Side-chain replacements in a minibinder against a Verrucomicrobiaceae SRPBCC domain-containing protein

The binder covered a surface of the Verrucomicrobiaceae SRPBCC domain-containing protein made up of β-strands, neighbouring loops and the edge of a helix, where aromatic and aliphatic side chains lay among charged ones. All structures and binding effects described here came from computation, not experiment.

Target sequence: MMPTATTNELQTPDNATLVLRRVLNAPQELAYEVWTSAEHTKLWMQPEPGMKIPFAIMDVRVGGKFRIQMQNPDGEYFTAAGVFQEVKPPEKLVYTWDWEKDGSGEEFGETEGKETLITVEFIKRGDRTEMIFTHTRFATVESRDNHARGWGRIIDGLARFLEKK

Starting sequence of the 79-residue binder: MPKEYEELVEMLPEEIREKYRQAEGDPDSYEKLFREYSGNGDNFDIGWLAIQAFRFLQDGKYELFERAKKRLERALAER

Predicted starting complex, target first:
Amino acid sequence: MMPTATTNELQTPDNATLVLRRVLNAPQELAYEVWTSAEHTKLWMQPEPGMKIPFAIMDVRVGGKFRIQMQNPDGEYFTAAGVFQEVKPPEKLVYTWDWEKDGSGEEFGETEGKETLITVEFIKRGDRTEMIFTHTRFATVESRDNHARGWGRIIDGLARFLEKK
Amino acid sequence: MPKEYEELVEMLPEEIREKYRQAEGDPDSYEKLFREYSGNGDNFDIGWLAIQAFRFLQDGKYELFERAKKRLERALAER
Repeated sequence: MMPTATTNELQTPDNATLVLRRVLNAPQELAYEVWTSAEHTKLWMQPEPGMKIPFAIMDVRVGGKFRIQMQNPDGEYFTAAGVFQEVKPPEKLVYTWDWEKDGSGEEFGETEGKETLITVEFIKRGDRTEMIFTHTRFATVESRDNHARGWGRIIDGLARFLEKK
Repeated sequence: MPKEYEELVEMLPEEIREKYRQAEGDPDSYEKLFREYSGNGDNFDIGWLAIQAFRFLQDGKYELFERAKKRLERALAER
């Protein structure tokens, strides 16, 4: 019997890793498309209450880069940056993840000089999709746990957006 | 048309300069042009820095604009 996850299920298999599982009420291809649509991230992606996504860009191919710009309510900018390592539509992505403080594209603020790694899997479950989000290589448990909360909010936003179609 | 706006346009690679000049401060047009330009791999860093400079200028974030512009100049000089 497979578990049905109508909310996020969080696991922390080691100090450097978080895993979030979510059943999405959408076909696999649509879930993948929305996750990889940089133009529409401001419509659904919200890591924290009051945070905005002024701009995002993604070159979704092996070796392609992405930038997701975020702005706190106090106006400070943070940009997530990385490189796609594996792209298998509609079912799997692997990409690096790091932070820049000022949105300039040249400096990273929280990773202690180490990139983290994200694996996203979209598994077909009939007309629905099981999403497995794995983020690893965190330098500290505190950073991992902060990211788990942010990713949880982001995945909740994705689930709501997919249901409004 | 602010002088800073014309400076940014003149810095851009020639193949995209006229399209940006014609967009003249329309944020939706700039975002579309940068998405098209930045998706070509080798152009990513130039495209990202350019859109940041334009958006910071439009938003009156002049210190951030100057930093983005300087980095854009450096990136263009090194390609």

Each mutant was made from the running best, initially the starting design, and compared with it. Target residues are identified as such; all others belong to the binder.

(1) The first mutant had isoleucine in place of Glu31, leucine in place of Phe44, arginine in place of Trp48 and alanine in place of Gln52. Glu31, in helix 3, had paired with target Lys42 and touched target Phe55. In helix 4, Phe44 had rested on target Ile57, Lys65, Phe66 and Arg67, Trp48 had covered target Phe55, Ile57, Arg67 and Thr79, and Gln52 had hydrogen-bonded to target Gln69. The combination was predicted to be severely damaging. No reliable binding pose emerged, and the loss could not be assigned to one replacement.

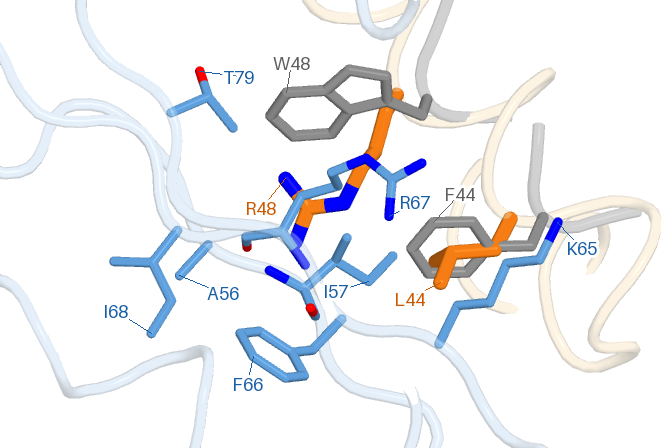
Arginine in place of Trp48 and leucine in place of Phe44, overlaid on the earlier pose near target Ile57, Lys65 and Arg67, with old side chains gray, new ones orange and target residues blue. Each close-up shows one of several predicted models, with close polar atoms joined by dashes; the text follows the consensus of the predictions, so the two can differ.

(2) Tyrosine in place of Phe44 was combined with histidine in place of Glu31, Gly39 and Leu49. The latter two had only grazed target Asp59 and Ser104, respectively. This mutant greatly underperformed in silico. Its placement was uncertain, leaving the individual effects unresolved.

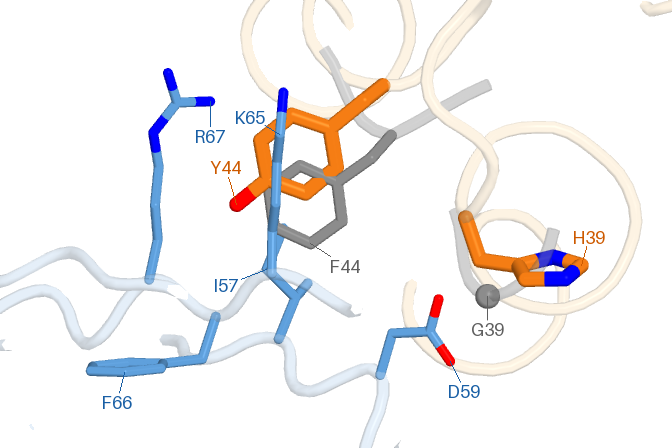
Tyrosine in place of Phe44 and histidine in place of Gly39, with target Ile57, Asp59 and Lys65.

(3) Isoleucine in place of Trp48 removed the indole that had spanned the target strands from Phe55 to Thr79. The mutant was far inferior by the score and lacked a dependable pose. Hydrophobicity alone was evidently insufficient; a short, branched side chain probably could not cover the same area.

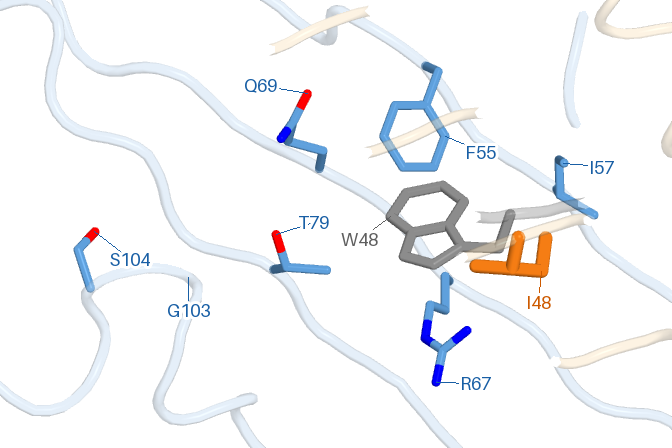
Isoleucine in place of Trp48, with target Phe55, Ile57, Arg67 and Thr79.

(4) Isoleucine in place of Phe44 altered the contact with target Ile57 and Lys65 through Arg67. The modelled interface deteriorated. Ile44 still met target Ile57 and Lys65 but no longer reached Phe66 or Arg67, suggesting that the length and flat face of the ring mattered.

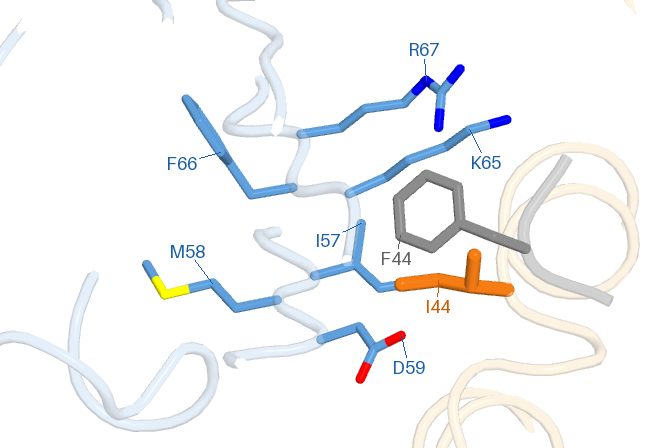
Isoleucine in place of Phe44, with target Ile57, Lys65, Phe66 and Arg67.

(5) This mutant carried phenylalanine in place of Glu31, leucine in place of Phe44 and asparagine in place of Asp45, which had formed salt bridges with target Lys65 and Arg67. It was computed to be highly unfavorable. No credible pose was found, perhaps because aromatic packing and charge pairing were disturbed together.

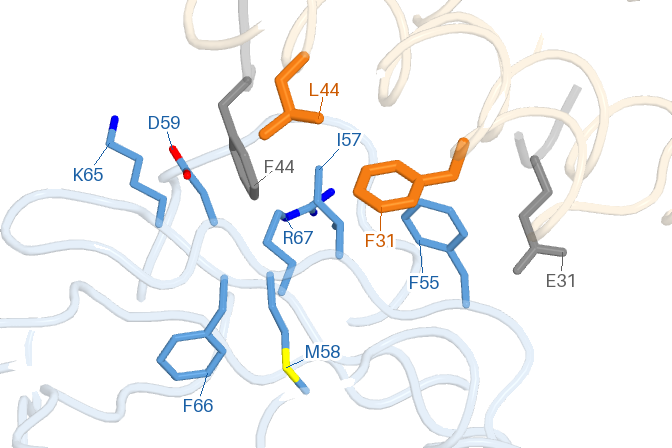
Leucine in place of Phe44 and phenylalanine in place of Glu31, with target Phe55, Ile57 and Arg67.

(6) Tryptophan in place of Arg71 changed a helix 5 residue that had paired with target Glu106 and Glu107. The replacement was predicted to be tolerated, without gain, and was not kept. Trp71 leaned on target Glu106, Trp48 gained a hydrogen bond to target Glu100, and Leu64 left target Tyr77. The salt bridges appeared dispensable, or their loss was offset.

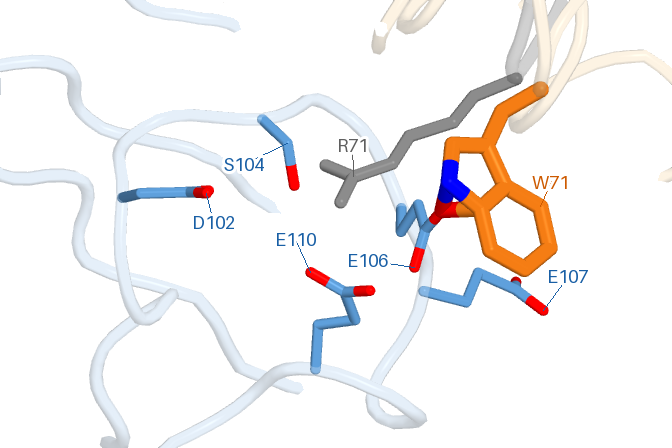
Tryptophan in place of Arg71, with target Glu106 and Glu107.

(7) Glutamine in place of Glu31 removed the charge that had engaged target Lys42. The mutant was level by the score, so the starting design remained the running best. Gln31 still touched target Phe55 and hydrogen-bonded to the backbone of target Ala56, while Arg35 paired with target Glu39. These polar contacts plausibly compensated for the missing salt bridge.

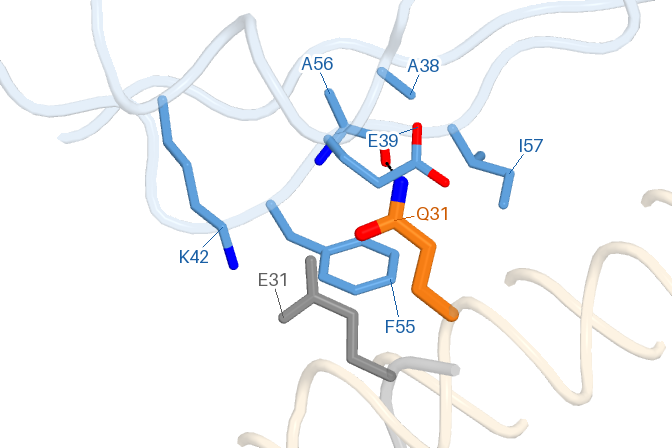
Glutamine in place of Glu31, with target Lys42, Phe55 and Ala56.

(8) Serine in place of Phe44 put a small hydroxyl side chain where the ring had covered target Ile57 and its neighbours. A severe penalty was predicted. The binder could not be placed reliably, probably because serine supplied even less nonpolar surface than isoleucine.

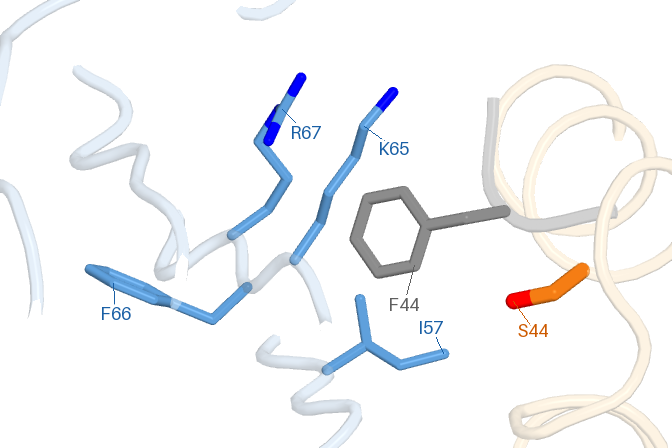
Serine in place of Phe44, overlaid on the earlier pose with target Ile57, Lys65, Phe66 and Arg67.

(9) Threonine in place of Gly39 accompanied phenylalanine in place of Arg55 and lysine in place of Arg67. Gly39 had skimmed target Asp59, Arg55 had touched target Pro54 and hydrogen-bonded to its backbone, and Arg67 had paired with target Asp102. The modelled interface improved greatly, and this mutant became the running best. Thr39 settled against target Asp59, binder Phe55 lay against target Pro54, Gln69 and Tyr77, and Lys67 made only glancing contact. Binder Asp59 also hydrogen-bonded to target Tyr77, while Arg35 and Trp48 reached target Phe55 and Gln69, respectively. A phenyl ring beside proline and tyrosine rings offered a plausible explanation, although no replacement was tested alone.

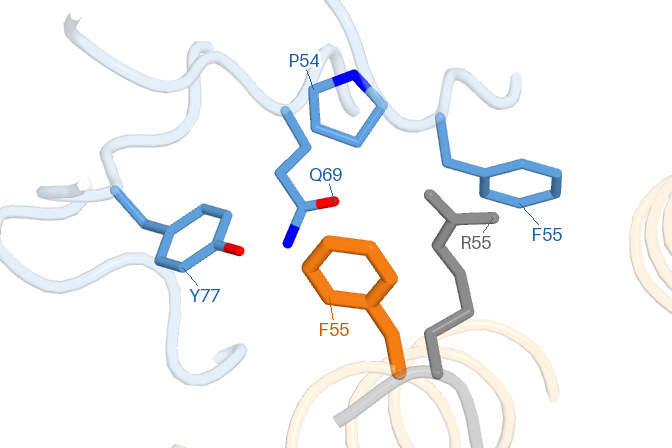
Phenylalanine in place of binder Arg55, with target Pro54, Phe55, Gln69 and Tyr77.

(10) Glutamate in place of Trp48 introduced a charge where the indole had met target Phe55, Ile57, Arg67, Gln69 and Thr79. The mutant underperformed badly in silico and gave no trustworthy pose. Any attraction to target Arg67 apparently could not substitute for broad aromatic packing.

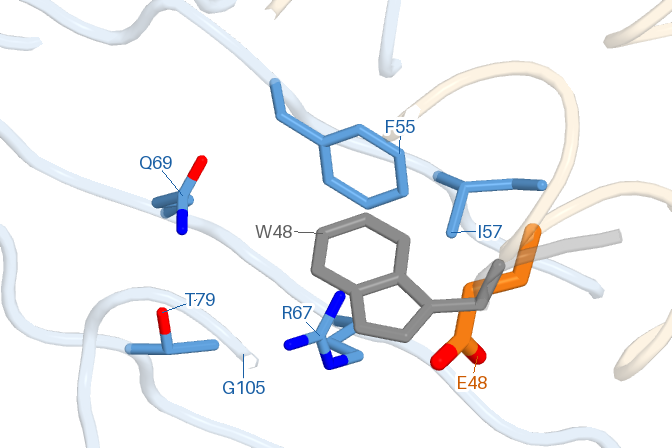
Glutamate in place of Trp48, with target Phe55, Ile57 and Arg67.

(11) The next mutant had glutamate in place of Arg35, histidine in place of Thr39 and glutamine in place of Arg71. Arg35 had touched target Glu39 and Phe55 and hydrogen-bonded to the backbone of target Ala56; Thr39 and Arg71 had rested on target Asp59 and Glu106, respectively. The set was computed to be strongly unfavorable. Glu35 made no lasting contact, His39 and Gln71 only brushed the surface, and Ser38 left target Ile57. Repulsion between Glu35 and target Glu39 may have contributed.

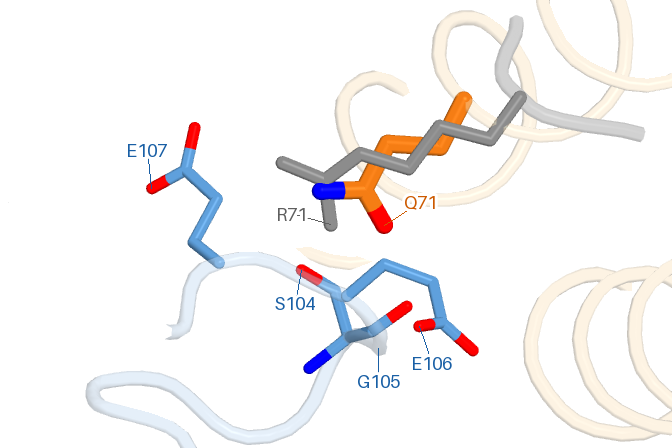
Glutamine in place of Arg71, with target Glu106 and Glu107.

(12) Glutamate in place of Ile51 changed a helix 4 contact with target Phe55. The replacement was computed to be neutral and was not retained. Glu51 touched the same ring, although Trp48 lost contact with target Gln69. Its methylene groups may have provided enough packing while the carboxylate remained in water.

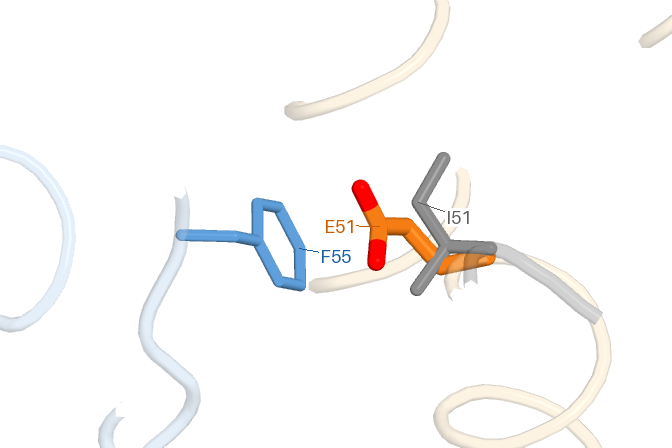
Glutamate in place of Ile51, with target Phe55.

(13) Glutamine in place of Arg35 shortened the helix 3 side chain that had contacted target Glu39, Phe55 and Ala56. This mutant was superior by the score and became the running best. Gln35 lay against target Ile57 and hydrogen-bonded to the backbone of target Met58. Gln52 and binder Phe55 gained contact with target Phe55, though binder Phe55 left target Gln69. The neutral amide, able to donate and accept hydrogen bonds, probably suited the exposed strand backbone.

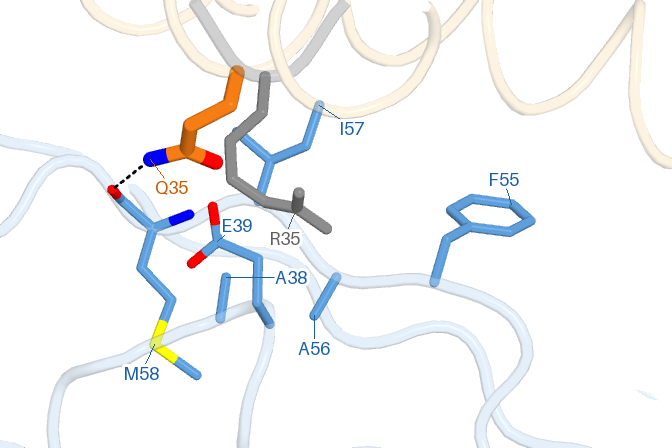
Glutamine in place of Arg35, with target Ala56, Ile57 and Met58.

(14) Asparagine in place of Phe44 was combined with tyrosine in place of Phe55 and Phe56, and glutamine in place of Leu64. Phe44 had occupied its patch around target Ile57, binder Phe55 had met target Pro54, Phe55 and Tyr77, and Phe56 and, faintly, Leu64 had also touched that tyrosine. The mutant was far inferior by the score, with no well-defined pose. Losing the Phe44 ring might have sufficed, so the tyrosines could not be judged.

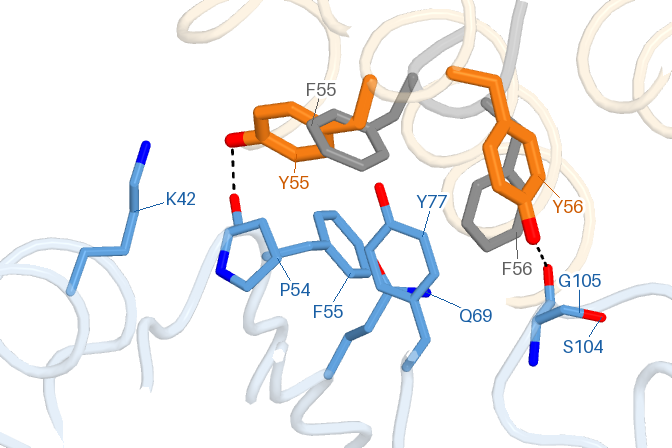
Tyrosine in place of binder Phe55 and Phe56, with target Pro54, Gln69 and Tyr77.

(15) Helix 4 received tyrosine in place of Phe44, glutamine in place of Asp45, tryptophan in place of Gln52 and methionine in place of Phe55. Besides the two rings' packing, the old residues had supplied a salt bridge from Asp45 to target Lys65 and contacts from Gln52 to target Phe55 and Gln69. The changes were predicted to be very damaging. The pose was too uncertain for contacts to explain the result.

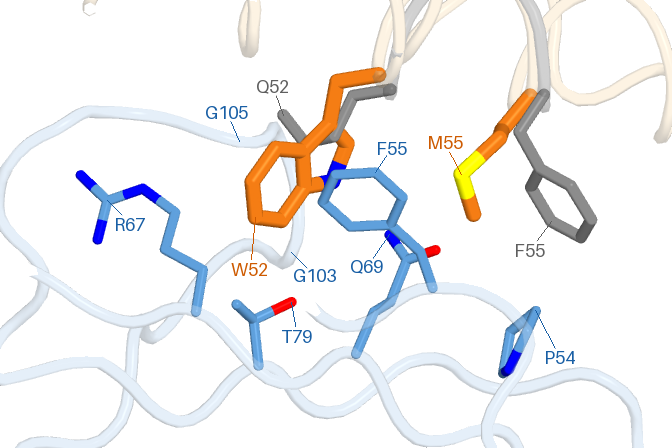
Tryptophan in place of Gln52 and methionine in place of binder Phe55, with target Pro54, Phe55 and Gln69.

(16) This mutant had glutamine in place of Glu31 and Asn40, tyrosine in place of Leu49 and asparagine in place of Asp59. Glu31 had paired with target Lys42 and binder Asp59 had hydrogen-bonded to target Tyr77; Leu49 and the loop residue Asn40 had lacked persistent contacts. It outperformed the running best in silico and succeeded it. Gln31 touched target Glu39 and bonded to the backbone of target Ala56, while Asp28 took over target Lys42. Tyr49 and Gln52 hydrogen-bonded to target Glu100, and Arg71 to the backbone of target Lys101. Gln40 and Asn59 had no stable partners. The bonds to target Glu100 may have helped, but credit could not be divided; Gln31 alone had been neutral in the starting design.

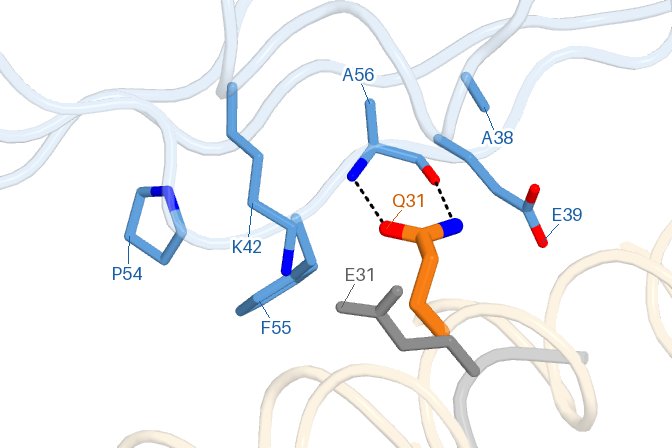
Glutamine in place of Glu31, with target Glu39, Lys42 and Ala56.

(17) Aspartate in place of Phe44 put a carboxylate where the ring had touched target Ile57, Asp59, Lys65, Phe66 and Arg67. The modelled interface deteriorated sharply. Asp44 contacted only target Lys65, and although Asp45 regained target Arg67, Trp48 and Gln52 lost their bonds to target Glu100. Despite its basic residues, this patch seemed to need a ring lying across their aliphatic stems.

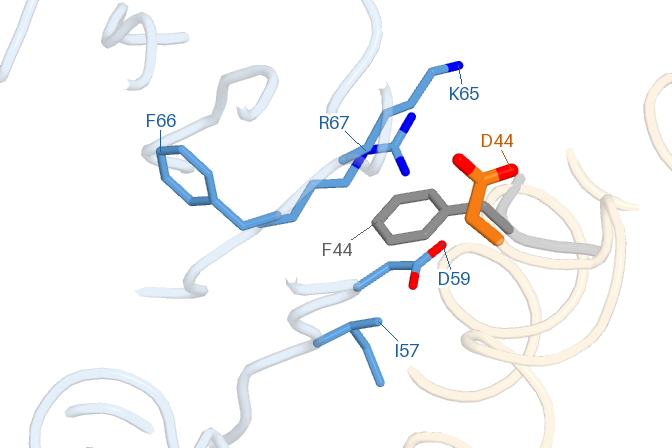
Aspartate in place of Phe44, with target Ile57, Asp59, Lys65, Phe66 and Arg67.

The best design overall was mutant 16, which also carried the replacements of mutants 9 and 13. It was far superior to the starting design by the score, and its interface was predicted with confidence.

Final sequence: MPKEYEELVEMLPEEIREKYRQAEGDPDSYQKLFQEYSTQGDNFDIGWYAIQAFFFLQNGKYELFEKAKKRLERALAER

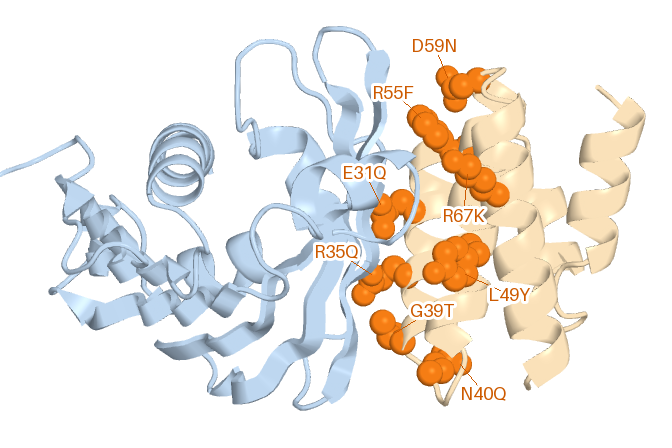
The final complex, with the target pale blue, the binder pale orange and side chains differing from the start as orange spheres.

The predictions favored a binder anchored by large aromatic side chains on helix 4: Phe44 over target Ile57, Lys65 and Arg67, and Trp48 across target Phe55, Ile57, Arg67 and Thr79. Phenylalanine at binder position 55, beside target Pro54 and Tyr77, and threonine at 39 belonged to the combination with the largest predicted gain. Around this core, the models favored neutral hydrogen-bonding groups, most clearly Gln35 at the target strand backbone and, less certainly, Tyr49 and Gln52 at target Glu100. Asp45 kept its salt bridge to target Lys65 but was never tested alone, and positions 31, 51 and 71 each tolerated a change of charge. The predictions argued most strongly against smaller or charged side chains at positions 44 and 48, even where the target offered an opposite charge nearby.